Computed nanobody designs against the TetR C-terminal domain of a Micromonospora protein

The most distinctive feature of the site was a phenylalanine, set in a loop of the target and offered to the binder as a greasy aromatic surface. The target was a tetracycline repressor (TetR) C-terminal domain-containing protein from Micromonospora, possibly only one domain of it; TetR-family proteins are best known as regulators of transcription. Every structure and outcome described here was a model's prediction, and none was measured in the laboratory.

Target sequence: MPRDDWKGVVNQILYGLIFTRELDDVAASRMADAMVERQHFVAGPGVYAAAILRARRHRGPLTDEMPTPHGEEGFRAFLELLAAELDARRPWRRTTS

The binder was a nanobody, a single antibody domain that contacts its target mainly through three loops, the CDRs. Its residues were numbered sequentially along the chain.

Starting nanobody: EVQLAESGGGLVEPGGSLRLSCAASGRTFSDYAMGWGRQAPGKQRELVATISPDGEVFYVDSVKGRFTISRDNAKNTVYLQMNSLKPEDTAVYYCNAMREIGGVLLLESWGQGTQVTVSS

Computed backbone of the complex, before any changes:
């Protein structure tokens, strides 16, 4: 995936959901856990949270490069759930040092 | 964690066929969802096809009916059979491995890629 831009993060999230039946808070919670614990998400959770915020502000489609059976609106709703799940896990790294 | 090695790329005429292979080493292969992505010059890497551990498949629209993903768990290998190749299929093809946790695929690794060129 393309490195260091928010669109690459969006595509990584979309790829994780291609077999997901429901884009609900259970799925968002599990992805947030993986991001915070750096399981398969190699950057820190702050990088993903920032990319999600940037994606939510984007006026064009988010799913144009990677189709999803859940649709654009379904994915955007999922990003809001995912952002909330990440926020619920604050503070991330600094409290463990 | 899992190491991936692609092979089978090459130069082929339009309408031709190629079979890509991706050998996996490391942990239990049968637990991974396996897939293929591709990146054409000047373009972002795009998903092509994915096969779940239990055999559910996903294809992007541009390859449906032409490409077939399959896996052989005994050989720790995933395949991409590419038929009716078109010049727009020209790209570096990358194998990937993903672990499914709670219905979400979490990308673990990409391979190094194999070049496919469709040209007369």
């Amino acid at each position: 995936m393309p490195r260091d831009d928010w669109k690459g993060v969006v595509n990584q999230i979309l790829y994780g959901l291609i077999f997901t039946r429901e884009l609900d808070d259970v799925a968002a919670s599990r992805m947030a856990d993986a991001m915070v614990e750096r399981q398969h998400f190699v950057a820190g959770p702050g990088v993903y949270a920032a990319a999600i915020l940037r994606a939510r502000r984007h006026r064009g489609p988010l799913t144009d490069e990677m189709p999803t059976p859940h649709g654009e609106e379904g994915f955007r709703a999922f990003l809001e759930l995912l952002a909330a799940e990440l926020d619920a896990r604050r503070p991330w790294r600094r409290t463990t040092s | 964690e899992v190491q991936l090695a692609e092979s089978g790329g090459g130069l082929v005429e339009p309408g031709g066929s190629l079979r890509l292979s991706c050998a996996a080493s490391g942990r239990t292969f049968s637990d991974y969802a396996m897939g293929w992505g591709r990146q054409a010059p000047g373009k972002q890497r795009e998903l092509v096809a994915t096969i779940s551990p239990d055999g559910e498949v996903f294809y992007v629209d541009s390859v449906k009916g032409r490409f077939t993903i399959s896996r052989d768990n005994a050989k720790n290998t995933v395949y991409l059979q590419m038929n009716s190749l078109k010049p727009e299929d020209t790209a570096v093809y990358y194998c990937n491995a993903m672990r499914e946790i709670g219905g979400v695929l979490l990308l673990e690794s990409w391979g190094q890629g194999t070049q496919v060129t469709v040209s007369s």

The phenylalanine was the target's Phe19. In the starting model it was met by Thr50, Ser52, Glu56 and Phe58 of the binder's CDR2 and by Leu105 of its CDR3. The rest of CDR3 ran past the target's Tyr15, Gly16 and Thr20 towards Arg30, Ala34, His40 and Phe41. Each design below was made from the template, the best design up to that point, and was compared with it.

Design 1. The mutations were Glu56 to Ile, in CDR2, and Leu105 to Arg, in CDR3. Glu56 had packed against the target's Phe19. Leu105 had packed against Gly16, Ile18 and Phe19 and shared a backbone-to-backbone hydrogen bond with Gly16. The pair seemed, in the prediction, to hurt binding badly, and the template was kept. Neither new side chain could be placed with confidence. A likely reason is that Arg105 brought a positive charge into a largely greasy contact, though the pair could not show which mutation mattered.

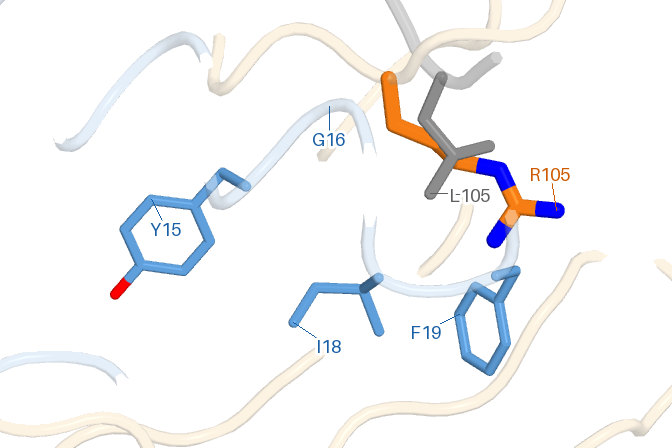
Close-up of Leu105 to Arg, with the old side chain in gray, the new one in orange and the target's Tyr15, Gly16, Ile18 and Phe19 in blue. Throughout, dashed lines are the polar contacts of just the one model drawn; the text goes by what most predictions agree on, which may be fewer bonds.

Design 2. The mutation was Leu107 to Arg, near the end of CDR3, where the leucine had made only marginal contact with the target's His40. Relative to the template, the predicted affinity of this binder for the target was neither raised nor lowered, and the template stayed as it was. Arg107 now packed against His40, and the binder's Val104 gained a contact with the target's Met31. Position 107 probably lay far enough towards the edge of the contact for a charged side chain to be tolerated.

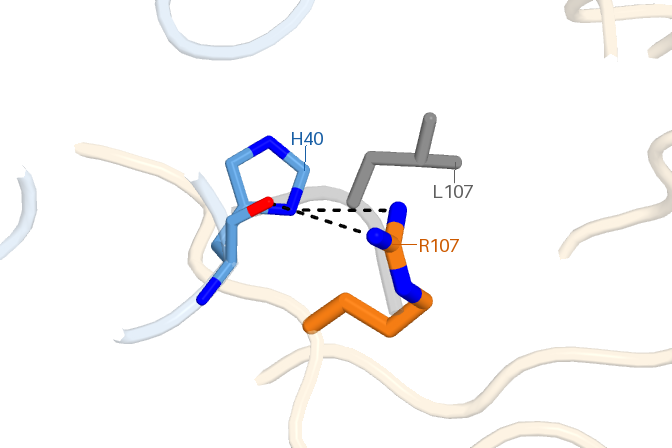
Close-up of Leu107 to Arg beside the target's His40.

Design 3. The mutations were Glu56 to Ala, Asn96 to Gly and Arg99 to Leu. Glu56 had packed against the target's Phe19, Asn96 had both packed against and hydrogen-bonded to Tyr15, and Arg99 had only grazed His40. Together the changes were predicted to hurt binding, and the template was retained. The modelled positions of all three replacements were uncertain. Glycine has no side chain with which to replace asparagine's polar contact, which may have contributed, but the three effects could not be separated.

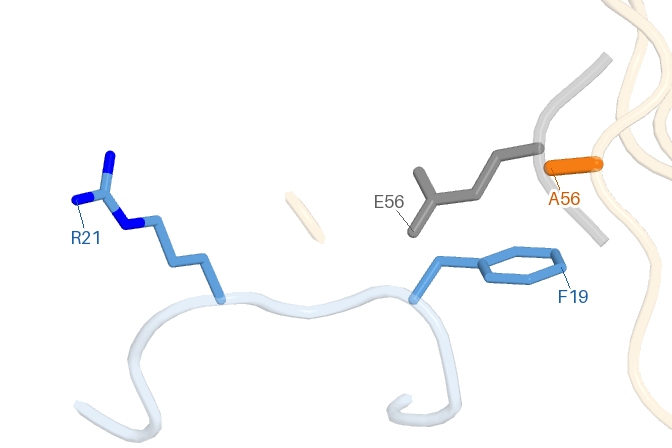
Close-up of Glu56 to Ala, with the target's Phe19 and Arg21.

Design 4. Here Leu105 to Arg was made alone. The leucine had packed against the target's Gly16, Ile18 and Phe19 and held the backbone hydrogen bond with Gly16. Binder against target, the prediction was a large regression from the template, which was not replaced. No reliable position emerged for Arg105. With no second mutation to share the blame, the arginine was enough to account for the predicted loss, probably because its charge was poorly matched to the greasy surface around Ile18 and Phe19.

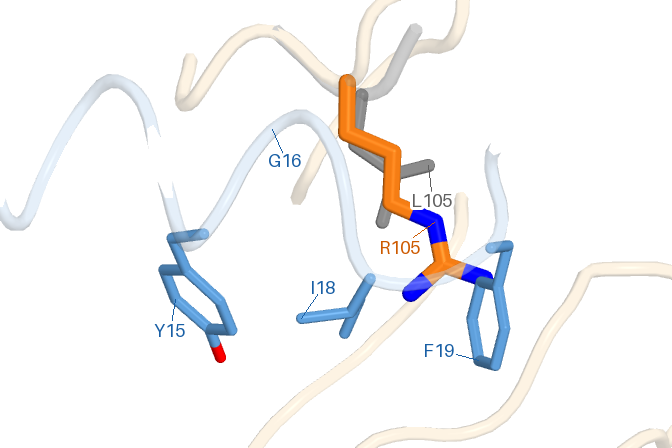
Close-up of Leu105 to Arg as a single mutation, laid onto the earlier design's pose, with the target's Tyr15, Gly16, Ile18 and Phe19.

Design 5. The mutations were Glu56 to Ile and Gly103 to Tyr. Glu56 had packed against the target's Phe19, while Gly103, in CDR3, had made a hydrogen bond to Thr20 through its backbone. The pair seemed to hurt predicted binding, and the template was carried on unchanged. Neither replacement settled into a trustworthy position. Tyrosine is far larger than glycine and may have crowded the place where the backbone met Thr20, but Ile56 could also have been responsible.

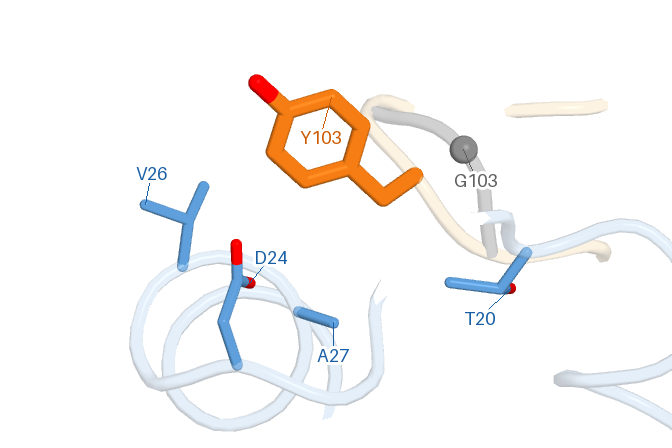
Close-up of Gly103 to Tyr, with the target's Thr20, Asp24, Val26 and Ala27.

Design 6. The mutations were Thr50 to Leu, Glu56 to Trp and Leu105 to Trp. Thr50 had packed against the target's Ile18 and Phe19, Glu56 against Phe19, and Leu105 against Gly16, Ile18 and Phe19, with its backbone bonded to Gly16. Relative to the template, the predicted affinity for the target was lowered, and the template remained in place. Leu50 added a contact with Tyr15, and Trp56 stayed on Phe19. Trp105 kept the backbone bond and Phe19 but no longer packed against Gly16 or Ile18. Elsewhere, binder residues Ala33 and Met98 reached Phe19, Phe58 left it, and Gly103 lost its bond to Thr20. The bulk of tryptophan at 105 may have forced this rearrangement, though the triple change left the cause open.

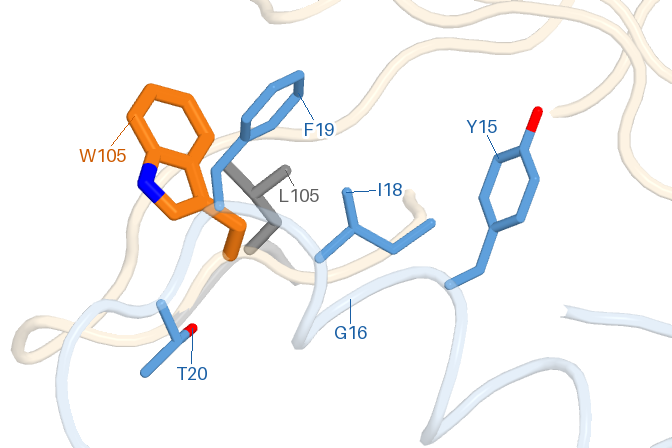
Close-up of Leu105 to Trp, with the target's Tyr15, Gly16, Ile18, Phe19 and Thr20.

Design 7. The mutations were Glu56 to Tyr, Asn96 to Leu and Leu105 to Ile. They replaced, in turn, a contact with the target's Phe19, a hydrogen bond and packing at Tyr15, and the leucine that sat on Gly16, Ile18 and Phe19 with its backbone bonded to Gly16. This combination was predicted to hurt binding severely, and the template was kept. The model offered no dependable arrangement for the new residues. Leu96 could not hydrogen-bond through its side chain as asparagine had, which is one plausible contribution among three.

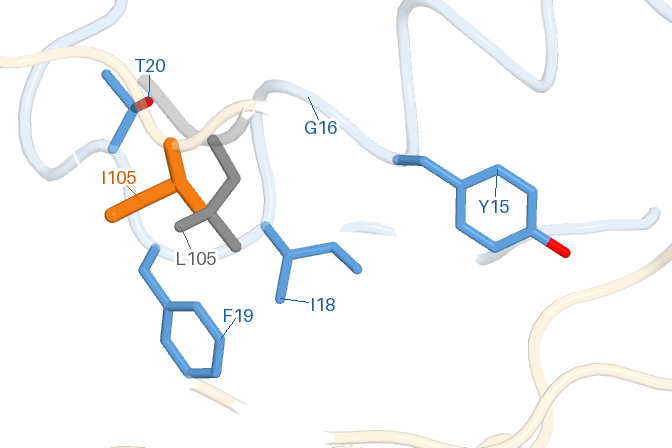
Close-up of Leu105 to Ile, with the target's Tyr15, Gly16, Ile18, Phe19 and Thr20.

Design 8. The single mutation was Leu106 to Pro. Leu106, in CDR3, had packed against the target's Ala34, His40 and Phe41. Binder against target, this was predicted to be a large regression from the template, which stayed in use. The position of Pro106 was not resolved with confidence. Proline is smaller than leucine and its ring is rigid, so it may have filled the space beside these residues poorly.

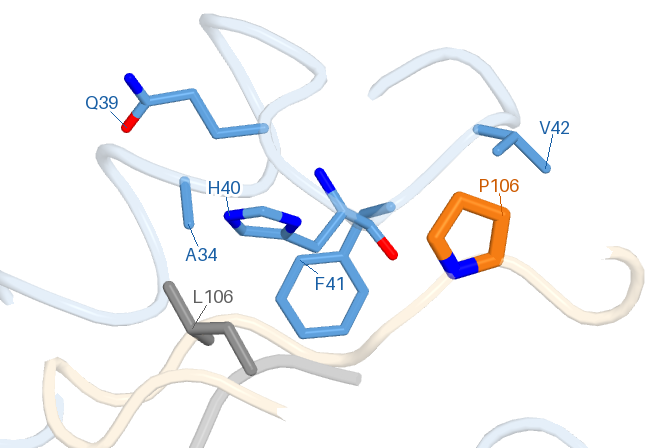
Close-up of Leu106 to Pro, laid onto the earlier design's pose, with the target's Ala34, Gln39, His40, Phe41 and Val42.

Design 9. The mutations were Arg99 to Asp, Val104 to Leu and Glu108 to Gln, all in CDR3. Arg99 had barely reached the target's His40, Val104 had packed against Ala27, and Glu108 had packed against His40. The three changes seemed to do nothing for predicted binding, and the template was not updated. Asp99 formed a hydrogen bond to His40, and Gln108 added one while still packing there. Leu104 moved its contact from Ala27 to Arg30 and Met31. The contacts alone did not explain why the added bonds brought no predicted gain.

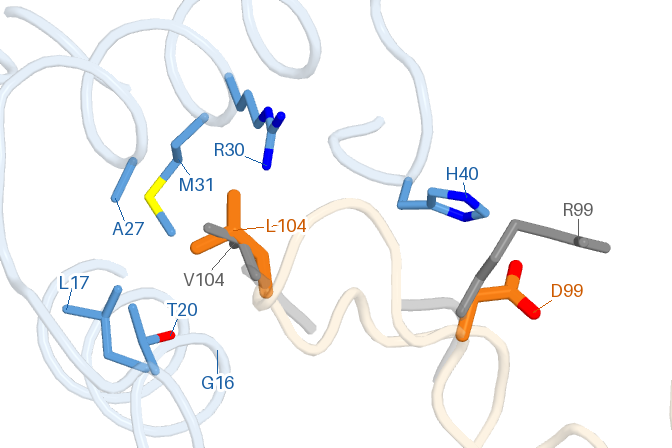
Close-up of Val104 to Leu and Arg99 to Asp, with target residues including Ala27, Arg30, Met31 and His40.

Design 10. The mutations were Ser52 to Tyr and Glu56 to Ile, both in CDR2, where both original residues had packed against the target's Phe19. Relative to the template, the predicted affinity for the target was greatly lowered, and the template was left alone. Neither new side chain had a confident position. Tyrosine is much larger than serine and may not have fitted so close to Phe19, although the contribution of Ile56 could not be excluded.

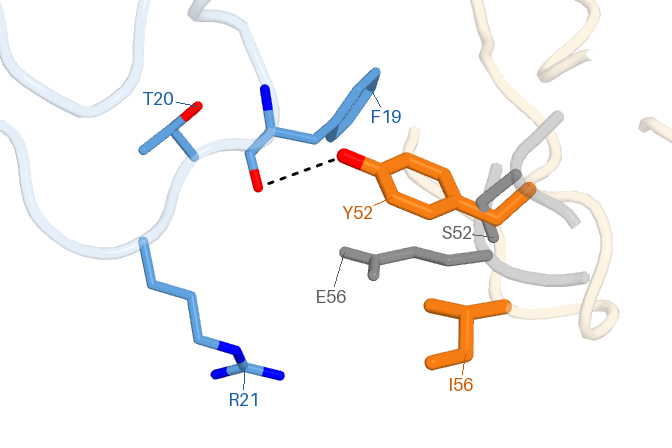
Close-up of Ser52 to Tyr and Glu56 to Ile, with the target's Phe19, Thr20 and Arg21.

Design 11. The mutations were Gly102 to Ile, Leu106 to Arg and Glu108 to Val. The backbone of Gly102 had hydrogen-bonded to the target's Arg30, Leu106 had packed against Ala34, His40 and Phe41, and Glu108 had packed against His40. The set was predicted to hurt binding severely, and the template was retained. The model was unsure where any of the three new residues lay. Arg106 put a charge where a greasy side chain had faced Ala34 and Phe41, a plausible but unisolated cause.

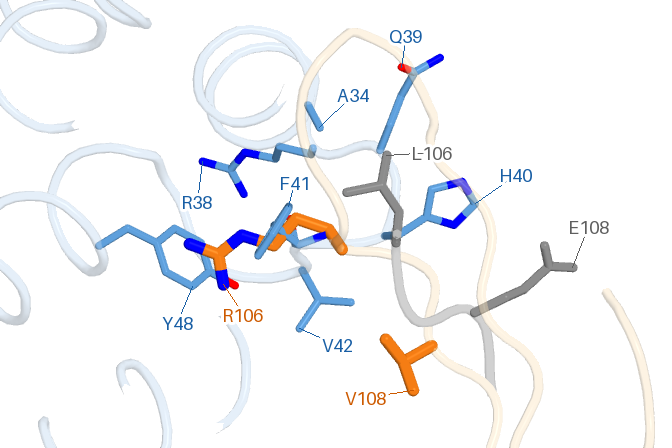
Close-up of Leu106 to Arg and Glu108 to Val, laid onto the earlier design's pose, with target residues including Ala34, His40 and Phe41.

Design 12. The mutations were Met98 to Phe and Gly103 to Pro. Met98 had packed against the target's Tyr15, and the backbone of Gly103 had hydrogen-bonded to Thr20. Binder against target, the pair was predicted to be a large regression from the template, which was kept. Neither replacement was placed reliably. Proline is bulkier and more rigid than glycine and may have disturbed the contact with Thr20, but Phe98 was not tested separately.

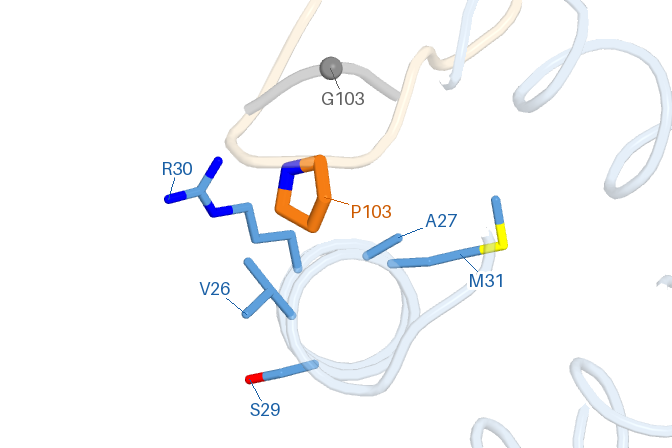
Close-up of Gly103 to Pro, laid onto the earlier design's pose, with the target's Val26, Ala27, Ser29, Arg30 and Met31.

Design 13. The single mutation was Leu106 to Tyr, at the position where leucine had packed against the target's Ala34, His40 and Phe41. The change seemed to help predicted binding, and Tyr106 was carried forward in a new template. The tyrosine kept His40 and Phe41 but gave up Ala34, while the binder's Val104 gained a contact with the target's Leu17. An aromatic ring probably suited the neighbouring rings of His40 and Phe41.

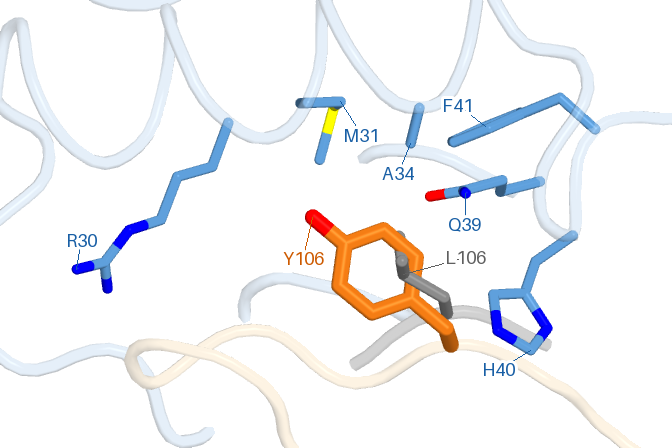
Close-up of Leu106 to Tyr, with target residues including Ala34, His40 and Phe41.

Design 14. The mutations were Ser52 to Asn and Val104 to Ile. Ser52 had packed against the target's Phe19, and Val104, in the Tyr106 template, against Gly16 and Leu17. Relative to that template, the predicted affinity for the target was raised, and both mutations were carried forward. Asn52 stayed on Phe19. Ile104 kept Gly16, exchanged Leu17 for Ala27 and Met31, and so covered more of the helix surface. The binder's Phe58 also reached Pro69, and Tyr106 regained Ala34. The slightly larger greasy side chain of Ile104 may have helped, but the share due to Asn52 was unknown.

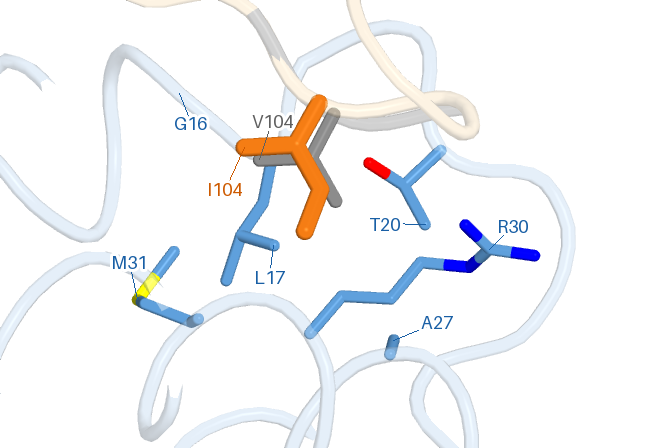
Close-up of Val104 to Ile, with target residues including Gly16, Leu17, Ala27 and Met31.

Design 15. The single mutation was Phe58 to Ile, in CDR2. Phe58 had packed against the target's Ile18, Phe19, Pro67 and Pro69. The change was predicted to hurt binding severely, and the template from design 14 was kept. Ile58 touched only Phe19. The smaller, non-aromatic side chain probably could not cover the surface that phenylalanine had spanned.

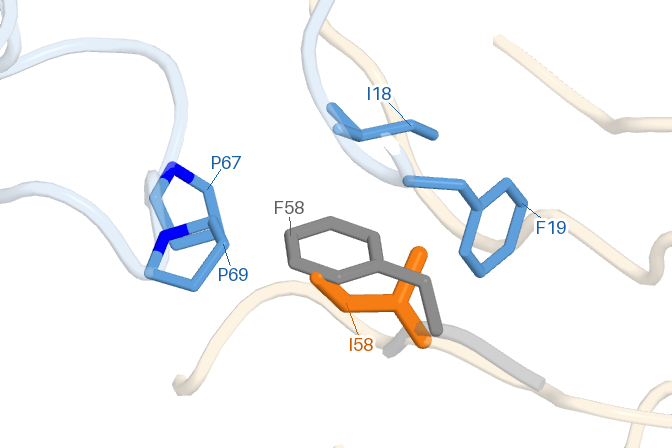
Close-up of Phe58 to Ile, with the target's Ile18, Phe19, Pro67 and Pro69.

Design 16. The mutations were Val57 to Thr, Met98 to Ala and Gly103 to Asp. Val57 had made slight contact with the target's Phe19, Met98 had packed against Tyr15, and the backbone of Gly103 had hydrogen-bonded to Thr20. Binder against target, this was predicted to be a large improvement on the template, and all three mutations were carried forward. Thr57 still only grazed Phe19, and Ala98 remained on Tyr15. Asp103 kept a backbone bond to Thr20, added a backbone-to-backbone one, packed against Thr20, and used its side chain to hydrogen-bond to the backbone of Arg21. Binder residues Leu105 and Leu107 also came to pack against Tyr15. The polar side chain of Asp103, absent in glycine, is the likeliest contributor, though the other two mutations were never separated from it.

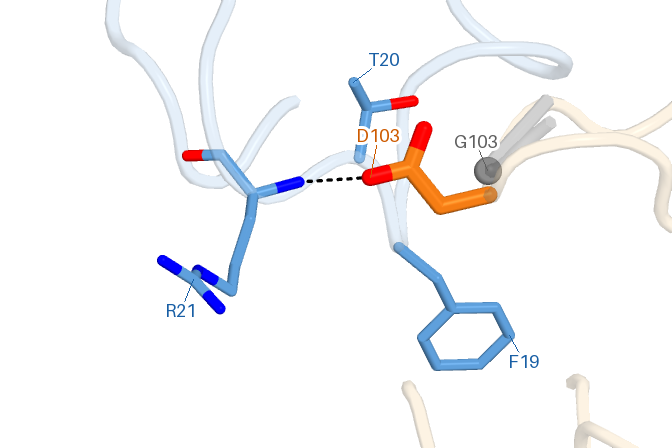
Close-up of Gly103 to Asp, with the target's Phe19, Thr20 and Arg21.

Design 17. The mutations were Asp103 to Ile and Leu105 to Phe. Asp103 had held the contacts with the target's Thr20 and Arg21 just described, and Leu105 had packed against Tyr15, Gly16, Ile18 and Phe19 with its backbone bonded to Gly16. The pair seemed to hurt predicted binding badly, and the template was not replaced. Ile103 kept one backbone bond to Thr20 and packed against Ala27, but the side-chain bond to Arg21 was gone. Phe105 kept the Gly16 backbone bond and packed only against Phe19. Ile104 gained Met31, and Phe58 lost Phe19. A greasy side chain cannot replace aspartate's polar contact, which may explain part of the loss; Phe105 may explain the rest.

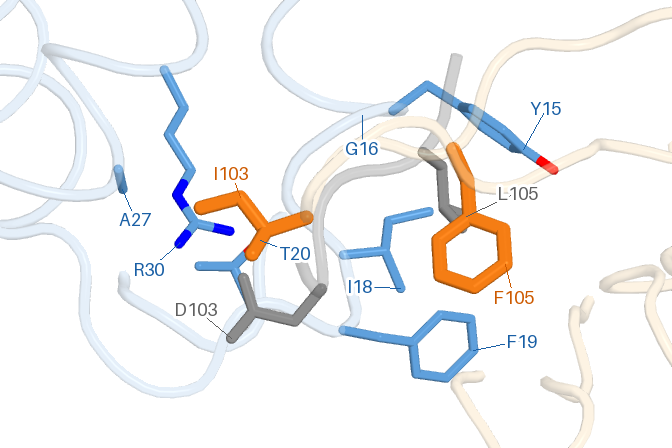
Close-up of Asp103 to Ile and Leu105 to Phe, with target residues including Tyr15, Ile18, Phe19, Thr20 and Ala27.

The best design overall was therefore design 16. It carried Asn52, Thr57, Ala98, Asp103, Ile104 and Tyr106, and it was predicted to be a large improvement on the starting nanobody.

Final nanobody: EVQLAESGGGLVEPGGSLRLSCAASGRTFSDYAMGWGRQAPGKQRELVATINPDGETFYVDSVKGRFTISRDNAKNTVYLQMNSLKPEDTAVYYCNAAREIGDILYLESWGQGTQVTVSS

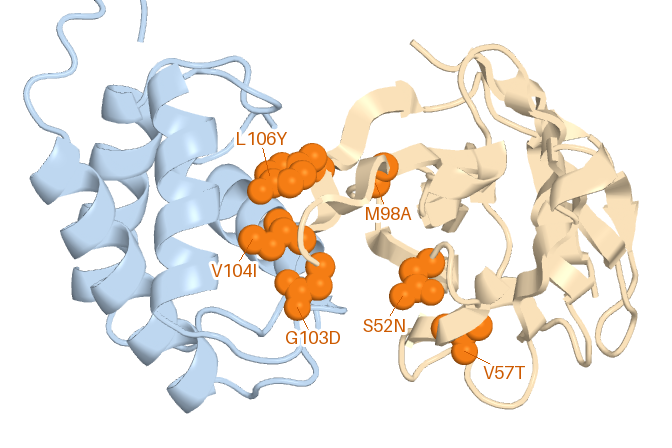
The whole final complex, with the target in pale blue, the binder in pale orange and the side chains that differ from the start shown as orange spheres.

What this target wants from a binder, as far as the predictions favor anything, was a greasy centre with well-placed polar contacts beside it. Position 105 was best left as leucine, lying across the target's Tyr15, Gly16, Ile18 and Phe19. Arginine there was predicted to be damaging by itself, while tryptophan, isoleucine and phenylalanine appeared only in losing combinations. Position 58 called for phenylalanine, since isoleucine alone gave a large predicted loss. Position 106 favored tyrosine beside His40 and Phe41; proline alone was unfavorable, and arginine failed in company.

At position 103, aspartate was the favored choice for its contacts with Thr20 and Arg21, whereas tyrosine, proline and isoleucine all sat in losing designs. None of the four was tested alone, so this lesson is strong but not isolated. Position 104 accepted medium-sized greasy side chains: isoleucine belonged to an improved design and leucine to a neutral one. Small residues at 52 and 98 were compatible with good predictions, with asparagine and alanine present in the best design, while the larger tyrosine and phenylalanine appeared there only in losing pairs.

Glu56 is best retained with caution, because isoleucine, alanine, tryptophan and tyrosine all failed there, but always alongside other mutations. Asn96 deserves the same caution. Position 107 tolerated arginine, and aspartate at 99 and glutamine at 108 were neutral together, so new polar contacts with His40 did not by themselves promise a gain. Above all, the predictions advise against placing a positive charge at position 105 or trimming the aromatic side chain at 58.